# Edits to an antibody Fv against Psychrobacter excisionase

Target, excisionase from Psychrobacter: MKGIYYTTQDIKDIFQWKSSDTIKQRQKSGFLPKPDIKGRPNKWLKVKIDAIVGIDTDPEIQDKLTK

Starting Fv, numbered sequentially along each chain: VH: EVQLVESGGGLVQPGGSLRLSCAASGFTFSDSYMNWVRQAPGKGLEWVGEIANVNNIYTTHYAESVKGRFTISRDDSKNSLYLQMNSLKTEDTAVYYCARNLRPRRRRGKPIDPDSPWGQGTTVTVSS VL: DIVMTQTPLSLSVTPGQPASISCKSSQSVVVLKRITLLNWVLQKPGQSPQRLIYEASKRDSGVPDRFSGSGSGTDFTLKISRVEAEDVGVYYCMQALPPPTFGQGTKLEIK

Predicted structure:
């Protein structure tokens, strides 16, 4: 089932970051927003992350967000 | 013809406010990501902020130098982009450009509509 | 922030000769394994900026074939195979990840 969130590992895969320290650095700089859900793992809304790279979010996932 | 026309620039004192507008025509504005970029006199280009389209819930991002002071908004029914500038500083003096799609949008892995037009700019001067 | 460093900052070229501009990023600008978010932007005298190259090597519509972009990861090059008088202006490299950042600019002049 497609979720509306990316995890920390998804973020690393999208941006090709090898280290979790990069996540912290990019949050401090304001490049990466704070997680929408803090936890193990942290989670970010897909629509926000997709906007960073210019991707139209999958319509199926967009529907879950709005309903 | 694709056009982006900025307006609302002028002379303002430090601490003041201005609202810039960017009128768009000749493309589907509602699909576009829109940006503000500025250029101080005699200097290079500096990105100010971006607003996404409705598909990505109008997500905004700002340069650290303007975060908390500037707000980007858009009205898709009027094909218009706005920049509300508050608590203006002398270092905000610049020509302000609106620009479309600084990177191509992508759908299902394919770039769609890579065009990135820029307007002609509007001048903001912040001085005592 | 990702720092973009251009060299040279000024370039004076005889018409018909090649020109080359280097741009280095402090960090990778590649996303999704293969998308390089690197643009080249030209600002001609008295004009607003216009993009020439996106995704490191793709020419915008209407840009002559004499302009080419190359590079990967952190090292990028814009080449003009035969410089013409209309090519004068300031060339910026720009990475398009938020926050987008620009190089210092390279002023191209005709000898």
């Amino acid at each position: 089932m497609k979720g509306i969130y990316y995890t920390t590992q998804d973020i690393k895969d999208i941006f090709q970051w090898k280290s979790s320290d990069t996540i912290k650095q990019r949050q401090k700089s304001g490049f990466l927003p704070k997680p929408d859900i803090k936890g193990r793992p942290n989670k970010w809304l897909k629509v926000k992350i997709d906007a960073i790279v210019g991707i139209d979010t999958d319509p199926e996932i967009q529907d879950k967000l709005t309903k | 013809e694709v056009q982006l026309v900025e307006s609302g620039g002028g002379l303002v004192q430090p601490g003041g406010s201005l609202r810039l507008s960017c009128a768009a025509s000749g493309f589907t504005f509602s699909d576009s990501y829109m940006n503000w970029v500025r250029q101080a006199p005699g200097k290079g280009l500096e990105w100010v902020g971006e607003i996404a389209n409705v598909n990505n819930i109008y997500t905004t991002h700002y340069a650290e130098s303007v975060k908390g002071r500037f707000t980007i908004s858009r009205d898709d029914s009027k094909n218009s982009l706005y920049l509300q500038m508050n608590s203006l500083k002398t270092e905000d003096t610049a020509v302000y450009y609106c620009a479309r799609n600084l990177r191509p949008r992508r759908r299902r892995g394919k770039p769609i509509d890579p065009d990135s037009p820029w307007g002609q700019g509007t001048t903001v001067t912040v001085s005592s | 922030d990702i720092v973009m460093t251009q060299t040279p900052l000024s370039l004076s070229v005889t018409p018909g000769q090649p020109a080359s501009i280097s741009c280095k990023s402090s960090q990778s600008v590649v996303v999704l394994k293969r998308i390089t978010l690197l643009n080249w932007v030209l600002q001609k005298p008295g004009q607003s900026p216009q993009r020439l190259i996106y995704e490191a090597s793709k020419r915008d519509s209407g840009v002559p074939d004499r302009f080419s972009g190359s590079g990967s990861g952190t090292d990028f090059t814009l080449k003009i195979s035969r410089v013409e008088a209309e090519d004068v202006g300031v060339y910026y490299c720009m990475q398009a990840l938020p926050p987008p950042t620009f190089g210092q600019g390279t002023k191209l002049e005709i000898k």

All structures and binding effects here are model predictions, so experiments could show otherwise.

1. VH R106Y, placed in the starting design, is predicted to shift binding unfavorably. R106, in CDR-H3, forms backbone-to-backbone hydrogen bonds with target loop residues G54 and D56. Tyrosine could in principle keep these, but the mutant has no reliably modelled pose, so the cause is unclear.

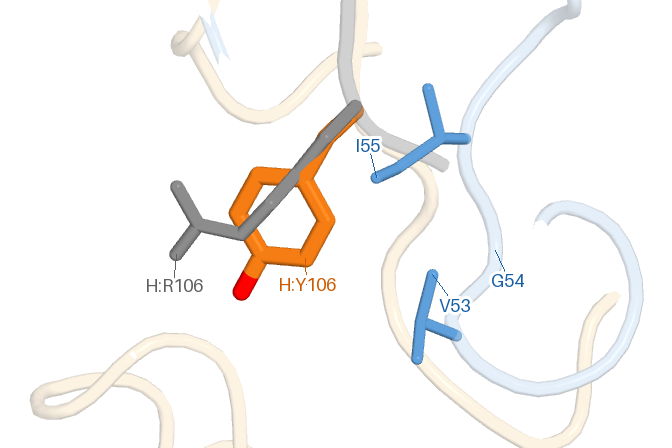
VH R106Y beside target V53, G54 and I55, with the old side chain gray, the new one orange and target residues blue. Here and below, any dashes link polar atoms that lie close in one sampled model; only those that persist from model to model count as bonds in the text.

2. VH Y33N is expected to leave affinity about intact. The CDR-H1 tyrosine rests against target A51 and G54, whereas the shorter asparagine makes no lasting contact, and VH I57 also loses target K48. This packing seems to contribute little, and the starting design stays.

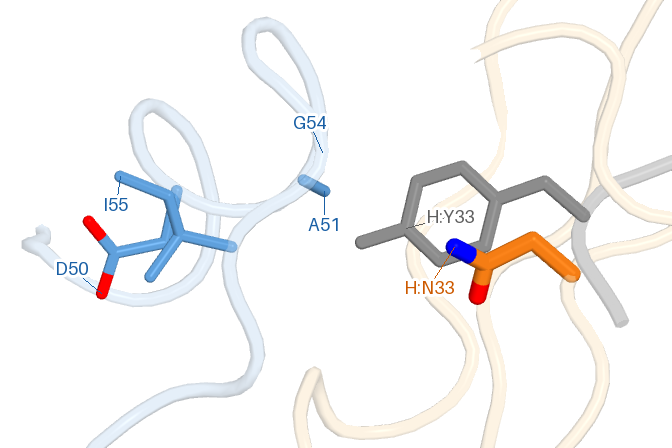
VH Y33N near target D50, A51, G54 and I55.

3. With VH Y33V, N56T and R103V applied, predicted binding is reduced. Y33 supplies packing, while N56 hydrogen-bonds to target T57 and the backbone of V47 and I55, and R103 to the backbone of A51 and I52. Valine's side chain cannot replace arginine's bonds, which may matter, but the mutant's pose is uncertain and the blame cannot be divided.

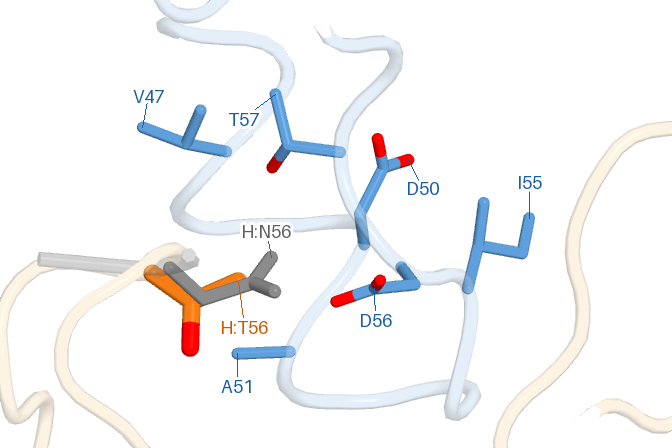
VH N56T near target V47, A51, I55 and T57.

4. Modelled binding by the VH A52V, N55R and P104L mutant resembles that of the starting design. In CDR-H2, V52 settles against target A51 as VH Y33 loses it, and R55 trades a backbone hydrogen bond with target Q62 for a salt bridge with D56. VH L104, like the proline, only grazes the target. Gains and losses may cancel, and none of the edits is kept.

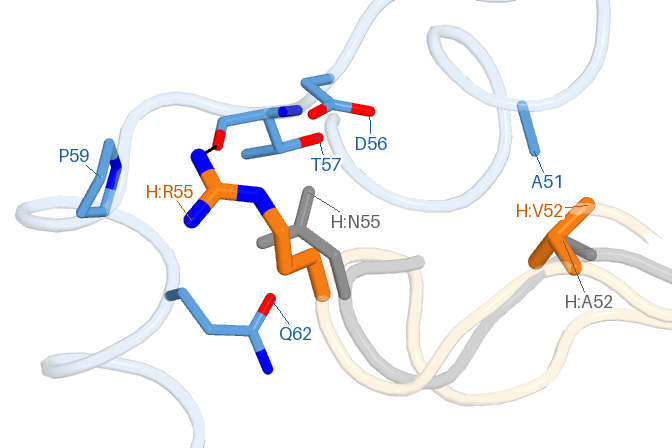
VH N55R and A52V near target A51, D56 and Q62.

5. VH N56Q, VH I57F and VL L37R, placed in the starting design, shift computed binding favorably. In CDR-L1, L37 has no stable contact, but the longer arginine donates a hydrogen bond to the backbone of target V53. VH Q56 keeps the bond to target V47 while giving up I55 and T57, and VH F57 only brushes V47, where isoleucine lay against V47 and K48. The new bond may drive the gain, though the pose also moves and no edit is isolated. All three carry forward in the best design so far.

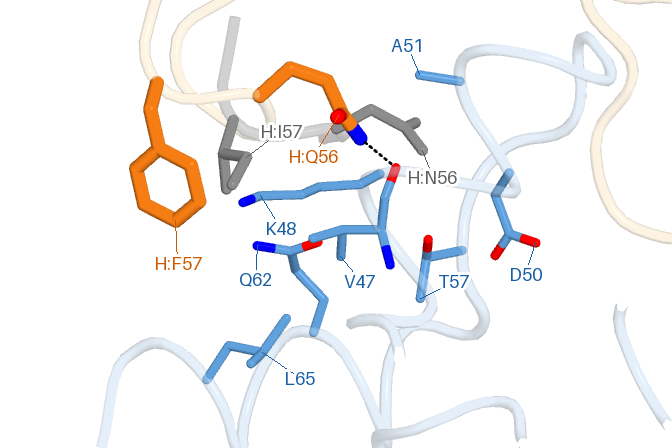
VH N56Q and I57F near target V47, K48, A51 and T57.

6. VH P104H with VL V31D and P98V is expected to lower affinity sharply. VH P104 hardly meets the target, but VL V31 sits against target F15 and V53, and VL P98 against I52. No dependable pose emerges. Putting a charged aspartate on that hydrophobic patch is a plausible cause.

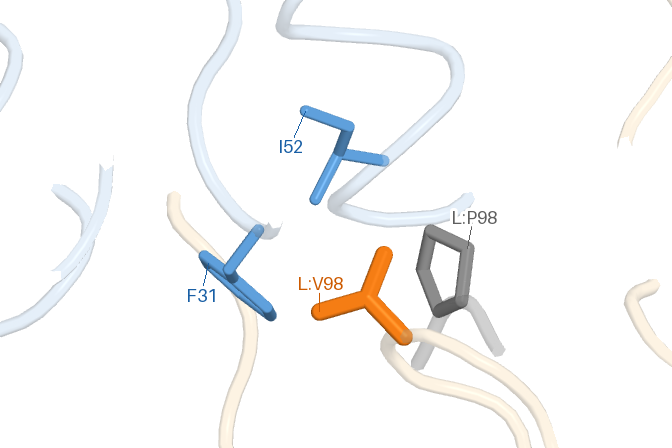
VL P98V, laid onto the earlier design's pose, near target F31 and I52.

7. With VH R106Y applied, now to the best design so far, predicted binding is again reduced. Tyrosine retains the backbone bonds with target G54 and D56. Elsewhere, VH F57 gains packing on target V47, but VH Q56 loses its bond there and VH N55 leaves target Q62. Those losses, or the removal of positive charge near an acidic target loop, may explain the drop.

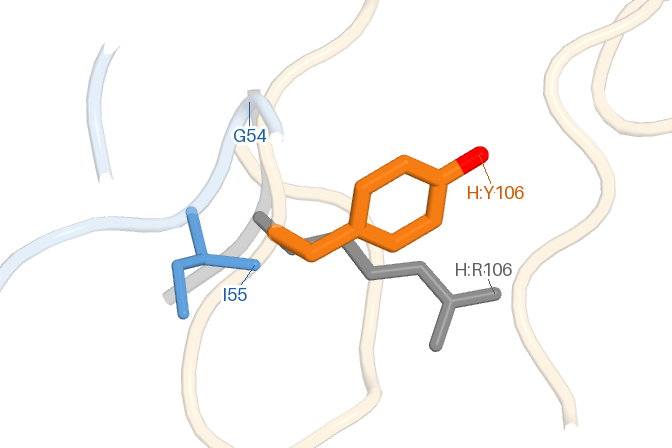
VH R106Y beside target G54 and I55.

8. Modelled binding by the VH N55R, VH R105G and VL P98R mutant trails that of the best design so far. VL R98 adds a backbone bond with target I52, and VH Y33 reaches target D56 and T57 in a shifted pose. However, glycine forfeits the salt bridge to D56, VH R55 loses hold of the target, and VH Q56 and R106 lose their hydrogen bonds. The losses seem to outweigh the gains.

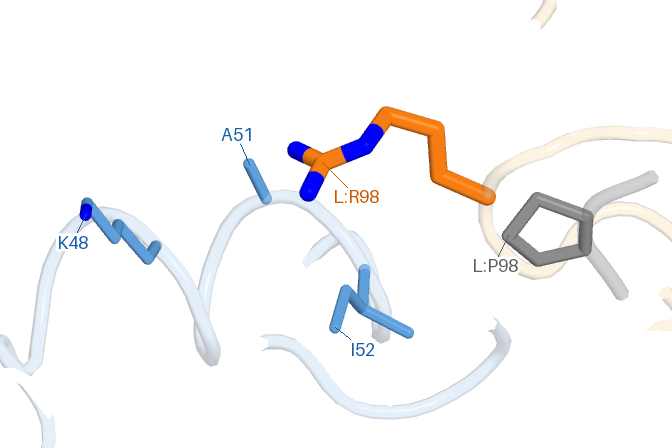
VL P98R near target K48, A51 and I52.

9. VL K33Q, placed in the best design so far, leaves predicted binding about where it was. The CDR-L1 lysine skims target I14 and Q16, while glutamine lies against Q16, and VH R108 picks up target P59. These contacts apparently add little, and the edit is not kept.

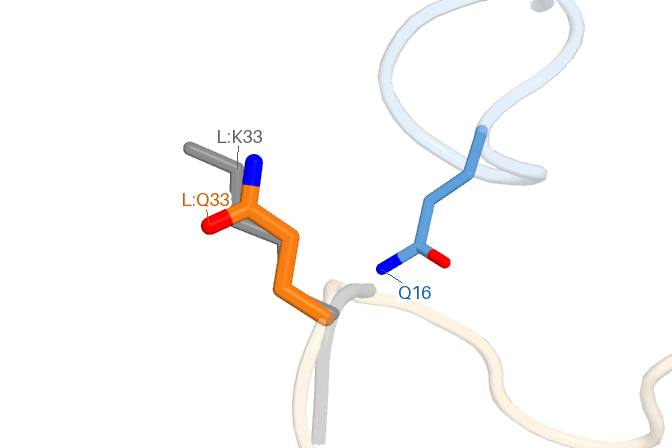
VL K33Q beside target Q16.

10. VH Q56Y and R105Y with VL Q27G are expected to lower affinity greatly. Each replaces a polar contact: Q56 with the backbone of target V47, R105 with target D56, and Q27 with target R26. Tyrosine lacks the charge for a salt bridge and glycine has no side chain to offer, which may explain why the mutant cannot be placed reliably.

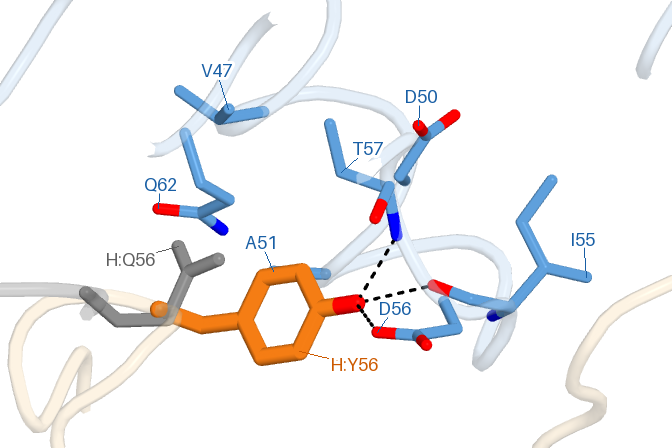
VH Q56Y near target V47, A51, I55 and T57.

11. With VH R105L, VL L32H and VL R37I applied, computed binding is reduced. VH L105 still lies against target G54 but cannot pair with D56. VL H32 keeps its backbone bond and packing with target I14 but loses I55, and VL I37 gives up the hydrogen bond to target V53. Any of these losses could contribute.

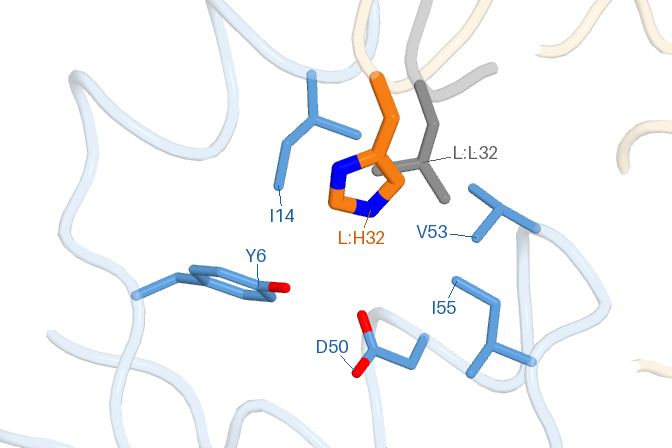
VL L32H near target I14, V53 and I55.

12. Modelled binding by the VH Q56N, P104G and R105K mutant falls short of the best design so far. The shorter asparagine loses the bond to target V47, while lysine keeps the salt bridge with target D56 without arginine's packing on G54. Position 104 stays marginal, although glycine may loosen CDR-H3. Preserving the charge does not suffice in this combination.

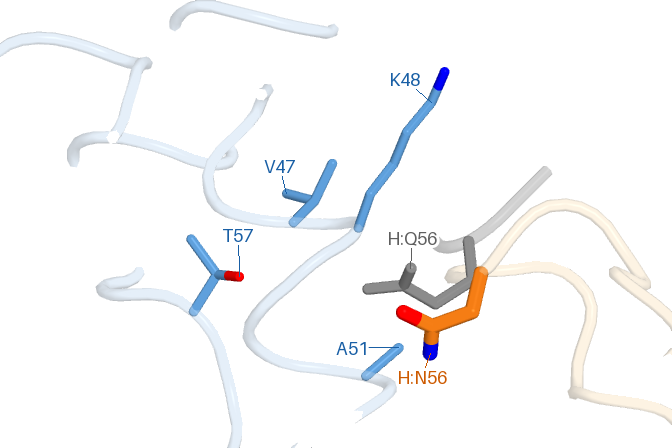
VH Q56N near target V47, K48, A51 and T57.

13. VL P98L, placed in the best design so far, brings a large favorable shift in predicted binding. The CDR-L3 proline rests on target I52. Leucine covers both A51 and I52 on that helix and forms a backbone-to-backbone bond with I52, probably through the amide hydrogen that proline lacks. VL R98 made this bond too, so the accompanying edits in mutants 6 and 8 may have masked a benefit of replacing proline. Elsewhere, VH Y33 gains a hydrogen bond to target D56 and VL K33 to target Q16, while VH Q56 loses its bond to target V47. The edit carries forward.

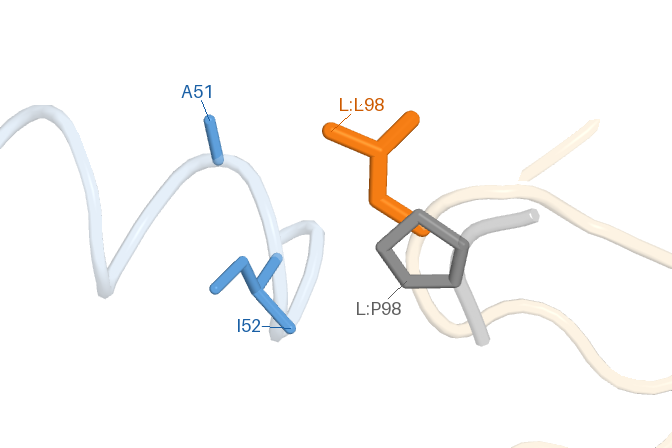
VL P98L beside target A51 and I52.

14. VL V31Y is expected to lower affinity steeply. Valine fits against target F15 and V53, whereas tyrosine meets I14, V53 and I55 and leaves F15. The wider contact does not help, suggesting that this site needs a compact hydrophobic side chain next to F15.

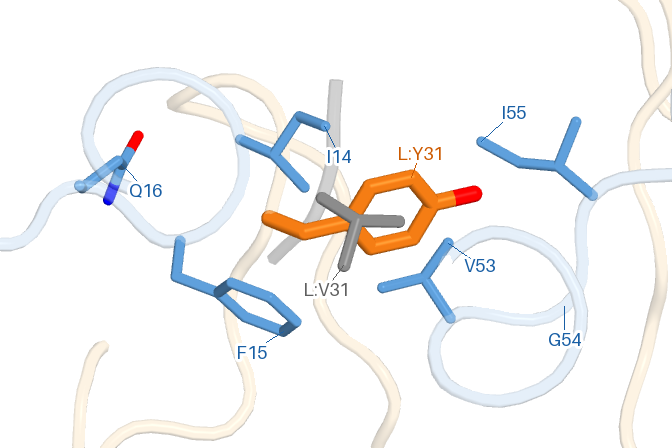
VL V31Y near target I14, F15, V53 and I55.

15. With VH R108K, VL V31D and VL K33E applied, predicted binding is greatly reduced, and the pose is unresolved. VH R108 only skirts target D58, while VL K33 engages target Q16. As in mutant 6, aspartate replaces the valine facing target F15 and V53, making it the likely culprit, though it is not tested alone.

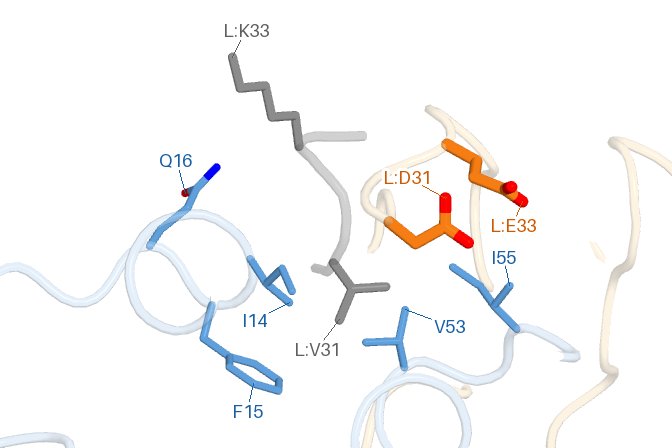
VL V31D and K33E near target F15, Q16 and V53.

16. Modelled binding by the VH G109I, VH I112M and VL L97F mutant falls far behind that of the best design so far. The original CDR-H3 residues have little or no target contact, while VL L97 nestles against target F31 and V53. Phenylalanine might crowd that site, or losing glycine might strain CDR-H3, but there is no trustworthy pose to decide.

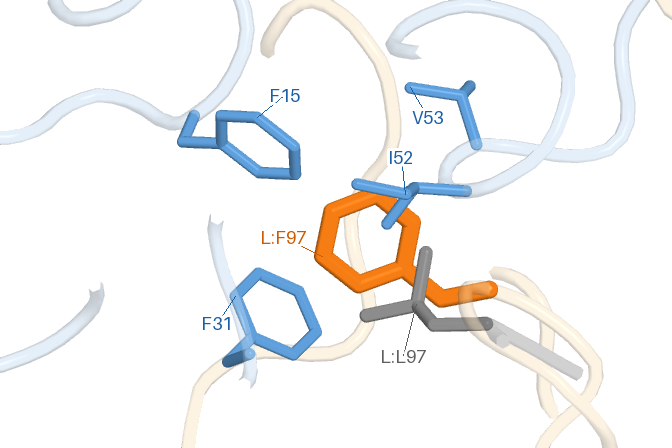
VL L97F, laid onto the earlier design's pose, near target F15, F31, I52 and V53.

The best design overall is mutant 13, carrying VH N56Q, VH I57F, VL L37R and VL P98L. It has a confidently modelled interface and is predicted to bind far better than the start.

Final sequence: VH: EVQLVESGGGLVQPGGSLRLSCAASGFTFSDSYMNWVRQAPGKGLEWVGEIANVNQFYTTHYAESVKGRFTISRDDSKNSLYLQMNSLKTEDTAVYYCARNLRPRRRRGKPIDPDSPWGQGTTVTVSS VL: DIVMTQTPLSLSVTPGQPASISCKSSQSVVVLKRITRLNWVLQKPGQSPQRLIYEASKRDSGVPDRFSGSGSGTDFTLKISRVEAEDVGVYYCMQALLPPTFGQGTKLEIK

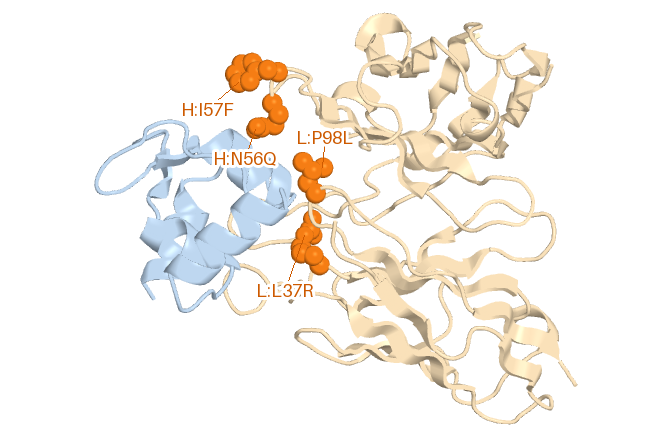
The final complex, with the target pale blue, the binder pale orange and side chains that differ from the start as orange spheres.

The predictions favor aliphatic side chains on the target's hydrophobic helical surface: compact VL V31 at F15 and V53, VL L32 at I14, VL L97 at F31 and V53, and VL L98 at A51 and I52. Leucine at VL 98 is the only gain traced to a single edit.

Around that core, they favor hydrogen-bond donors and positive charge. VH R103 and VL R37 reach the target backbone from A51 to G54, VH R105 and R107 pair with target D56, and VL Q27 bonds to target R26. Arginine is also preferred over tyrosine at VH 106, while VH 33 and VL 33 each tolerate an amide in the designs where it is tried.

The predictions argue most directly against a bulky aromatic at VL 31. Combined edits also caution against an acidic residue there, and against giving up the arginines that contact the target's backbone and D56.